# Substitutions in a minibinder against polyhydroxyalkanoic acid synthase

A phenylalanine, the second of an adjacent pair on a target helix, meets both helices of the starting binder at one end of a long, largely hydrophobic site. The target is polyhydroxyalkanoic acid synthase from Alphaproteobacteria, possibly a single domain of it, and the binder is a 74-residue minibinder. All structures and binding outcomes described here are computed rather than measured.

Target sequence: MGSPISVDLPHKLGAAEARRRIQNGIGGLDRHLPAGARAEHHWSGERMNLKVVALGQEVSATIDVEETYVRVQVQLPPFLSFFGSTIEGLLRRHGTELLEDRSGGRRSG

Starting binder sequence: SAAMIKALIPVIAIVLSELLVLNYDIVVGGGDSEEAERARRELFERLTKEVQEEFEKTFEEKLKELEAEAEENN

Here is the predicted structure of the unmutated complex.
Amino acid sequence: MGSPISVDLPHKLGAAEARRRIQNGIGGLDRHLPAGARAEHHWSGERMNLKVVALGQEVSATIDVEETYVRVQVQLPPFLSFFGSTIEGLLRRHGTELLEDRSGGRRSG
Amino acid sequence: SAAMIKALIPVIAIVLSELLVLNYDIVVGGGDSEEAERARRELFERLTKEVQEEFEKTFEEKLKELEAEAEENN
């Protein structure tokens, strides 16, 4: 069954600039991974597809880049599904904190 | 196995932290300045630690549940 964990995070950059920043930032992921783990990414239209393989297991994620928001989805192997609510909570908490930390506390277009 | 799950926790934490930093940079918009790079790196390190701690807590709670169920079944 495993529905992906999904959260929407708003932005004001427009899709082209948001995509450009994601592309520039995702290349550094390999530097942070422990030995034996590797990451691959590719774009399919406006969706960035990330696959990280470690210990024979695959963690995948997508970022769908839209004009005013990005949608982040994370897919785990089934034996790790018990992390799902923890992951969702982290994504929602940090996404909410970013919105609340902005001056005025309101979204702006 | 428990050892495999525990070894994967840092990997998952790093992946989530990178995803969150990418979205932070999009939302806040620091650009390419040296100050913005430092801020992104500091955020990544803080998030990775927080995420890893949350996963370790979740995993420890899961192990306790499994051990308790095994004792009741014996």

Each design makes one substitution in the incumbent, the best binder so far, and is compared with it.

(1) F55L replaces a phenylalanine on binder helix 2 that rests against target F83, T86 and I87. Predicted affinity rises sharply, and this design becomes the incumbent. The leucine keeps target F83 and I87, while on helix 1 binder I12 gains target F83 and binder L19 gains target A61. A smaller hydrophobic side chain probably lets both helices settle more closely into the site.

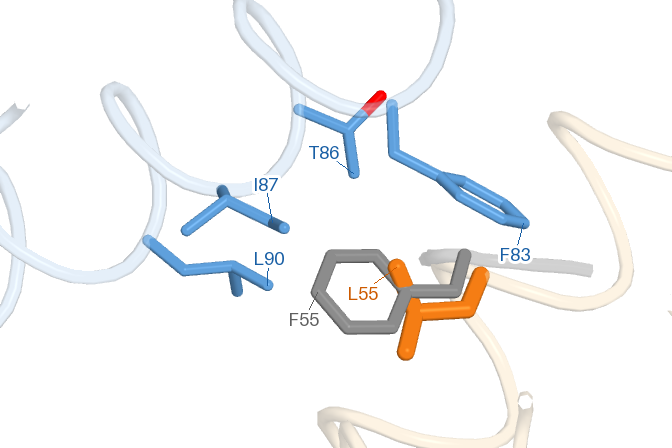
Binder substitution F55L, with the old side chain in gray, the new one in orange, and target F83, T86, I87 and L90 in blue. Only one of the repeated predictions is pictured each time, with dashes for its possible hydrogen bonds; the text follows the consensus of the predictions, so the two can differ.

(2) E50Y puts an aromatic ring in place of a helix 2 glutamate that only grazes target H94. Predicted affinity is higher, and the substitution is carried forward. The tyrosine lies against target L90, L98 and L99, and binder L20 shifts from target H94 to L98. Covering these leucines is a plausible source of the gain.

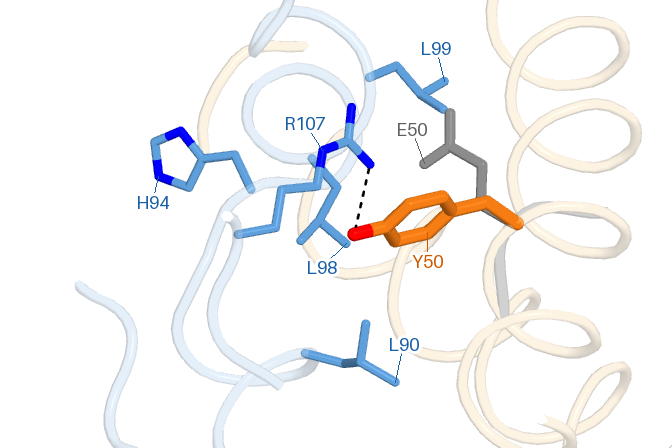
Binder substitution E50Y beside target L90, H94, L98 and L99.

(3) L55W introduces the largest aromatic side chain where the binder's leucine leans on target F83. Predicted affinity falls steeply, so the leucine stays. The tryptophan touches target F83 and I87, but binder I5 loses target F82 and F83, and binder I9 also loses F83. The bulky ring appears to pry the start of helix 1 away from the phenylalanine pair.

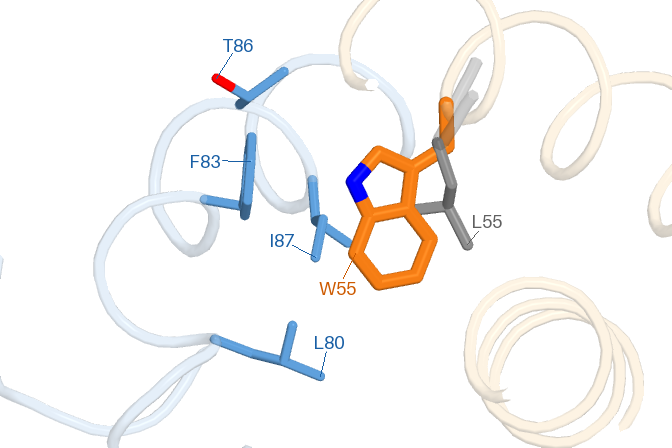
Binder substitution L55W with target L80, F83, T86 and I87.

(4) E18W exchanges a helix 1 glutamate that contacts target L29. The change is predicted to diminish binding and is set aside. The tryptophan hydrogen-bonds to the backbone of target G25 and contacts target I26, L29 and I63. Meanwhile, binder L20, Y24 and D25 lose contacts with target L98, T96 and R21, respectively. Making room for the ring may cost more than its new contacts return.

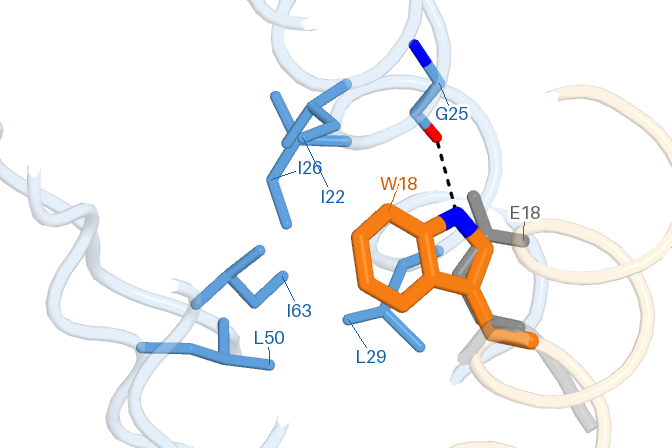
Binder substitution E18W near target G25, I26, L29 and I63.

(5) I26Y alters a binder isoleucine near the end of helix 1, nestled among target H11, L13 and I22. Predicted affinity is lower, and the incumbent stands. Of those partners, the tyrosine keeps only target L13, suggesting that a compact, branched side chain fills this recess better than a long, flat one.

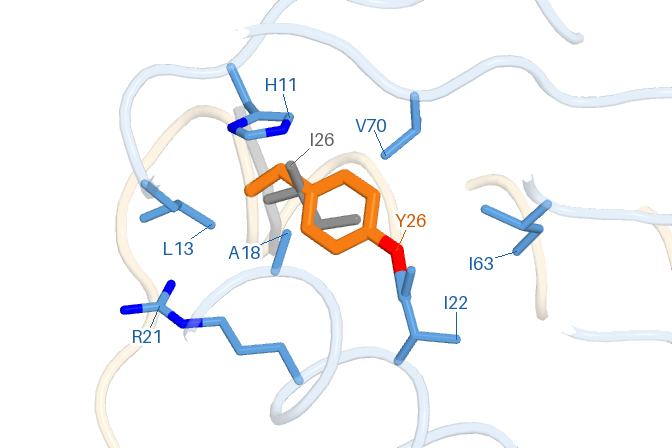
Binder substitution I26Y among target H11, L13, A18, R21 and I22.

(6) L55S places a small polar residue at the binder leucine that contacts target F83. The design has far lower predicted affinity and is dropped. Serine makes only glancing contact with target F83 and I87, probably leaving this hydrophobic surface poorly covered. Taken with phenylalanine and tryptophan, it points to a need for a nonpolar side chain of intermediate size.

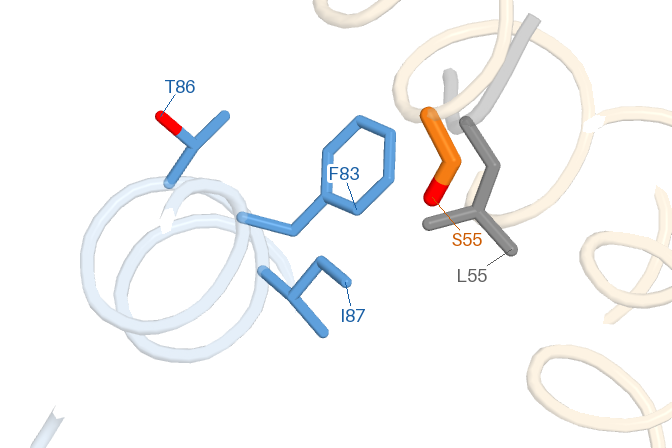
Binder substitution L55S facing target F83, T86 and I87.

(7) Y50L trades the binder tyrosine lying on target L90, L98 and L99 for an aliphatic residue. Predicted affinity is about the same, and the tyrosine is retained. The leucine contacts target H94 instead, while binder V27 picks up target L99 and binder E54 picks up target L90. These replacements may offset what the ring supplies.

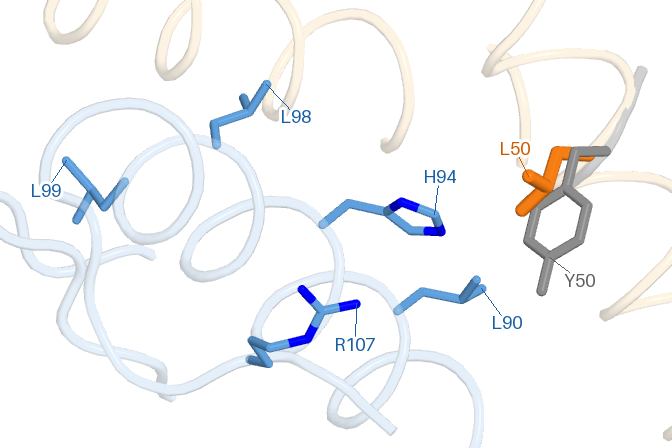
Binder substitution Y50L with target L90, H94, L98 and L99.

(8) Y50Q replaces the same tyrosine, still against target L90, L98 and L99, with a polar amide. Predicted affinity falls, leaving the incumbent in place. Glutamine scarcely reaches target H94, much like the original glutamate. In this sequence background, binder position 50 seems to benefit from a side chain with substantial nonpolar surface.

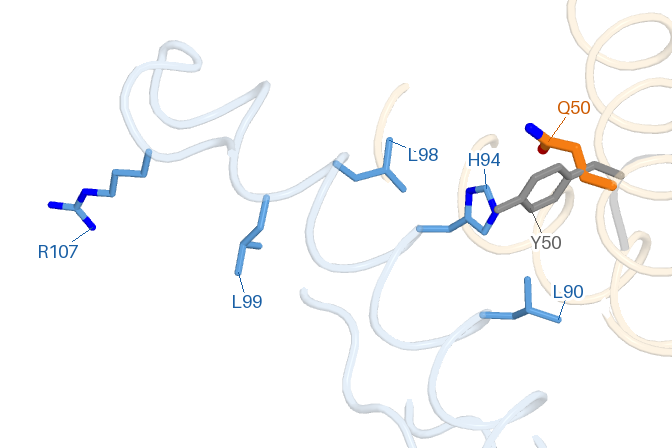
Binder substitution Y50Q near target L90, H94, L98 and L99.

(9) N23Y enlarges a helix 1 asparagine that touches target L9. The substitution is predicted to boost binding and joins the incumbent. The tyrosine keeps target L9, adds P10 and V70, and hydrogen-bonds to the P10 backbone. It likely suits this spot because its ring covers nonpolar strand residues while its hydroxyl can pair with an available backbone group.

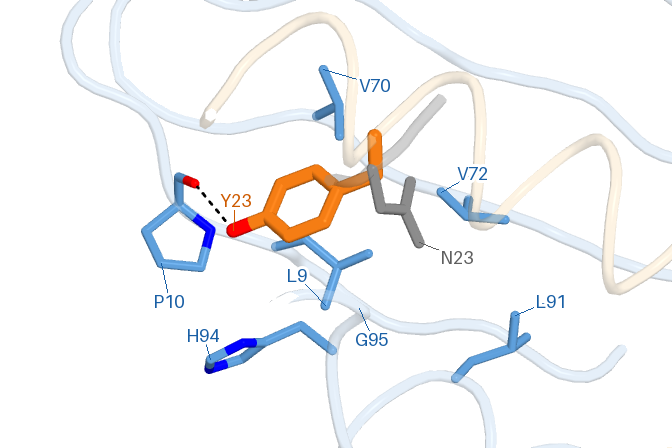
Binder substitution N23Y beside target L9, P10, V70 and V72.

(10) Y50F removes the hydroxyl from binder Y50, which now contacts target L90 and L98. Predicted affinity holds roughly steady, and the change is not adopted. The phenylalanine sits against target L90 and H94. The hydroxyl therefore seems to contribute little at this position.

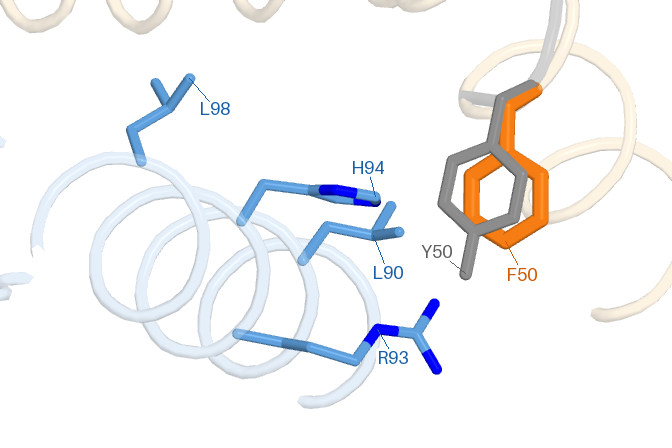
Binder substitution Y50F with target L90, R93, H94 and L98.

(11) I5M changes an isoleucine near the start of helix 1 that contacts target F79, L80, F82 and F83. There is no clear change in predicted affinity, so isoleucine remains. Methionine keeps all of these except target F83, and binder L8 exchanges target F79 for L80. This patch apparently tolerates a more flexible hydrophobic residue of similar size.

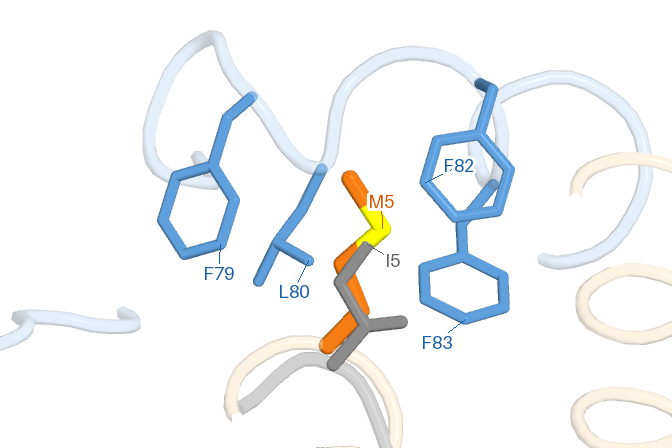
Binder substitution I5M among target F79, L80, F82 and F83.

(12) Y50E restores the starting glutamate in place of the binder tyrosine on target L90 and L98. Predicted affinity rises, and the design becomes the incumbent. The glutamate only brushes target H94, so its own contacts do not explain the gain, but binder V27 and L43 now reach target L98. The preference is the reverse of that in design 2, and the only sequence difference between the comparisons is N23Y. With binder Y23 present, a ring at position 50 may be redundant, or may hinder other residues from closing on target L98.

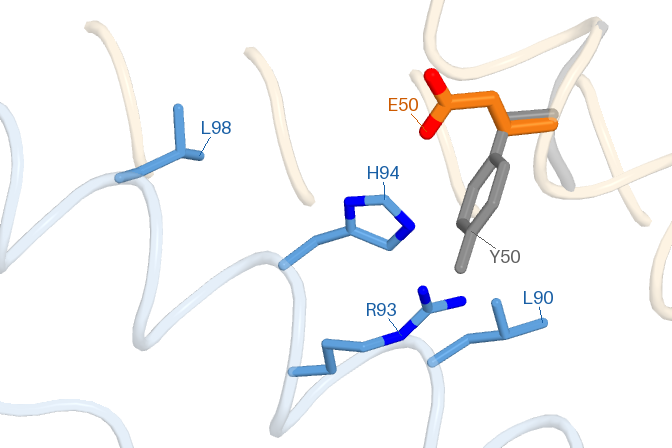
Binder substitution Y50E beside target L90, R93, H94 and L98.

(13) E54D shortens a helix 2 glutamate that lies along target L90. Predicted affinity is essentially unchanged, and the glutamate is kept. Aspartate retains that contact and forms a salt bridge with target R93. Such a pair may bring little net benefit, since both charges also interact well with water.

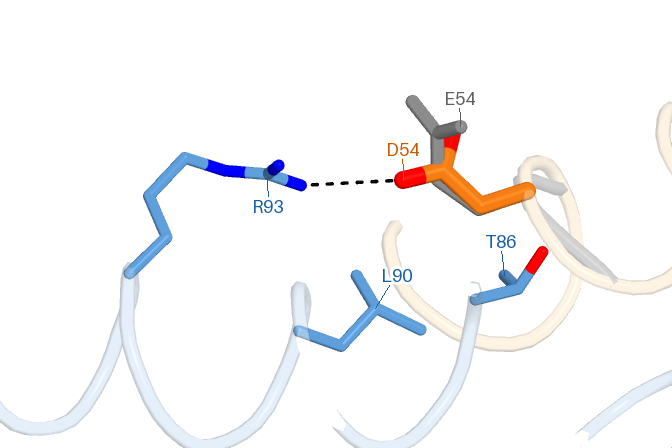
Binder substitution E54D near target T86, L90 and R93.

(14) L19M replaces a helix 1 leucine that faces target strand residues A61, I63 and V72. The design is about level with the incumbent in predicted affinity and is not carried forward. Methionine preserves these contacts and extends to target L50. The added reach may be balanced by the cost of ordering a more flexible side chain.

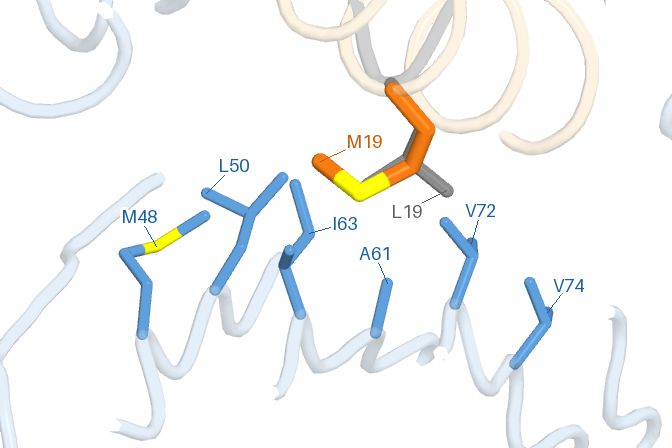
Binder substitution L19M facing target L50, A61, I63 and V72.

(15) Y23V shrinks the binder tyrosine that now contacts target L9, P10, V70, G95 and L98 and hydrogen-bonds to the P10 backbone. Predicted affinity is lower, and the tyrosine stays. Valine touches target L9 and L99 and has no hydroxyl to offer. Like asparagine, it is probably too short to span this part of the site, although the roles of ring and hydrogen bond are not separated.

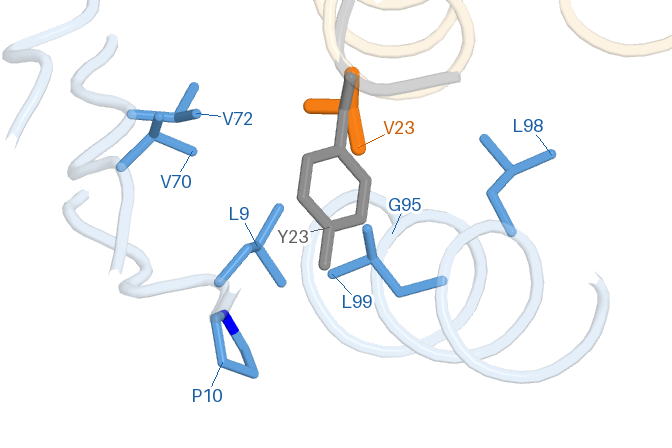
Binder substitution Y23V with target L9, P10, V70, G95, L98 and L99.

(16) V15W puts an indole ring at a helix 1 valine seated on target V52 and V59. Predicted affinity falls, and the valine is retained. The tryptophan spreads over target L50, K51, V52, V59, S60 and A61, but binder I12 loses target L76 and F83, and binder I14 loses target L29. The ring likely acts as a wedge, displacing its neighbours on the helix.

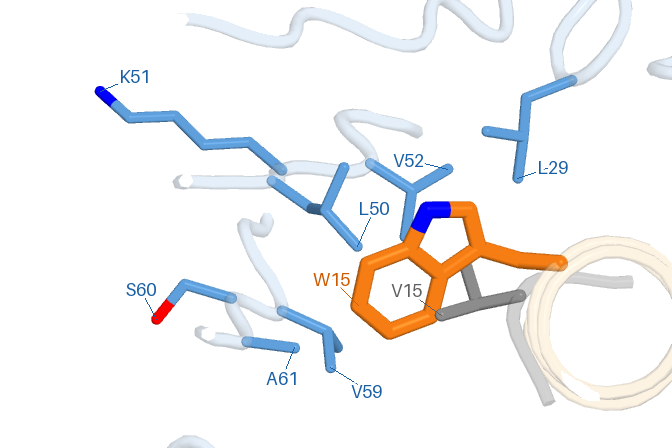
Binder substitution V15W against target L50, K51, V52, V59, S60 and A61.

(17) V51M lengthens a helix 2 valine in contact with target L90. Predicted affinity hardly moves, and the incumbent is unchanged. Methionine reaches target H94 as well as L90, and binder L20 gains target L98. There seems to be room for a longer side chain here, but little reward for it.

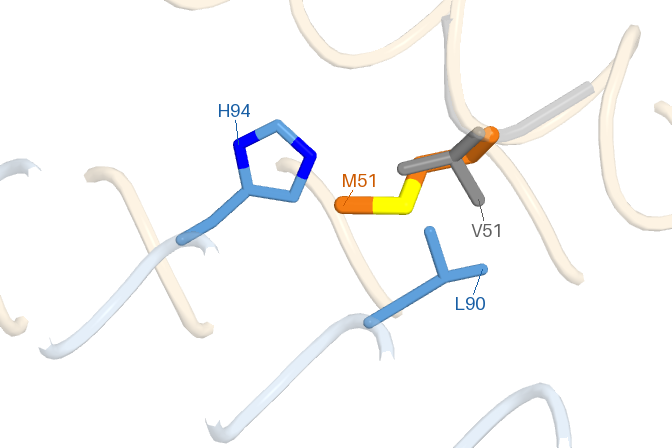
Binder substitution V51M beside target L90 and H94.

(18) E18Y replaces the helix 1 glutamate that now touches target I26 and L29. Predicted affinity is comparable, so the glutamate remains. The tyrosine hydrogen-bonds to the backbone of target G25 and contacts target I26, G28, L29 and H32. In a possible trade-off, binder I12 loses target L76 and F83, and binder I14 loses target L29. Unlike tryptophan, tyrosine does not reach target I63, which may make it easier to accommodate, though the two are tested in different incumbents.

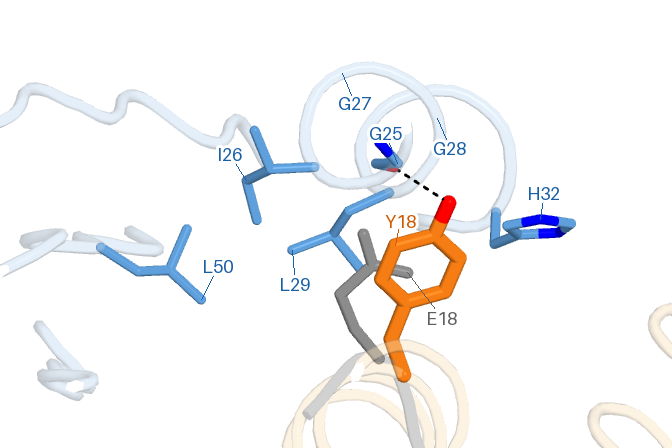
Binder substitution E18Y near target G25, I26, G28, L29 and H32.

(19) F59L exchanges a helix 2 phenylalanine resting on target F82 and F83. The substitution is predicted to leave binding much as it is and is not adopted. Leucine keeps only target F82, suggesting that the ring's contact with target F83 is dispensable at this edge of the interface.

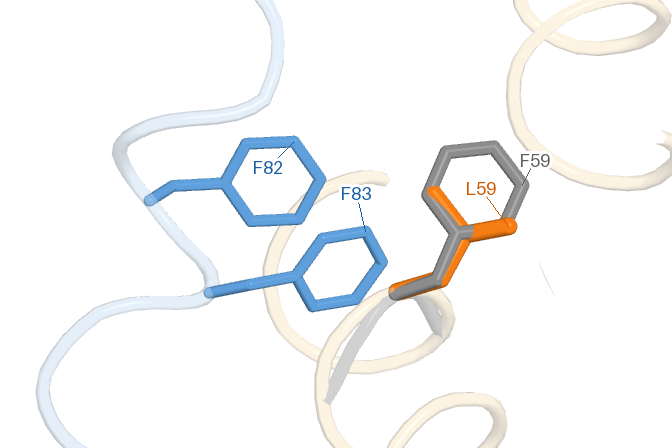
Binder substitution F59L with target F82 and F83.

The best binder overall is design 12, whose predicted affinity is far higher than that of the start and whose interface is modelled with confidence. It carries F55L and N23Y, with position 50 back at its original glutamate.

Final binder sequence: SAAMIKALIPVIAIVLSELLVLYYDIVVGGGDSEEAERARRELFERLTKEVQEELEKTFEEKLKELEAEAEENN

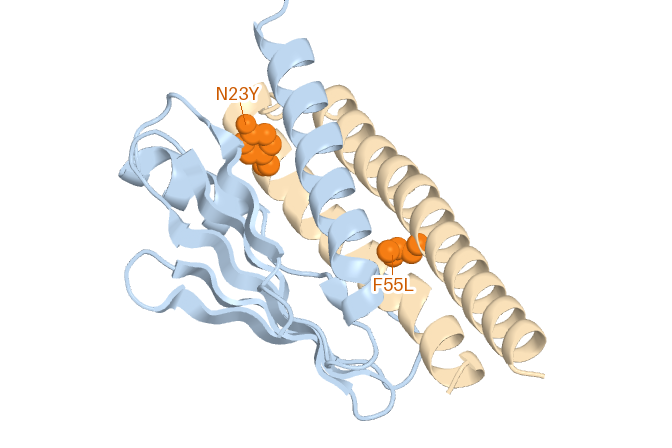
The whole final complex, with the target in pale blue, the binder in pale orange, and the side chains changed by N23Y and F55L as orange spheres.

The predictions favor a binder that lays a hydrophobic helix along the target's strands and neighbouring loops, with a second helix covering the target helix from F82 to H94. In the model, binder I5, L8, I12, V15, L16, L19 and L22 form the main nonpolar stripe. Binder position 55 is the most sensitive of those tested: leucine against target F83 is strongly preferred to phenylalanine, tryptophan or serine. At the other end of the site, the predictions favor tyrosine at binder position 23, long enough to reach target V70 and the P10 backbone, and a branched aliphatic residue at binder position 26, beside target H11, L13 and I22.

Conservative changes at binder positions 5, 19, 51, 54 and 59 have little predicted effect. Position 50 depends on context, with tyrosine or leucine favored alongside binder N23 and glutamate favored alongside Y23, so an earlier choice is worth retesting after another residue changes. The predictions disfavor tryptophan at binder positions 15, 18 and 55, tyrosine at 26, and short side chains at 23 and 55. They generally favor side chains that fill the available space without dislodging their neighbours, and extra contacts alone do not ensure higher predicted affinity.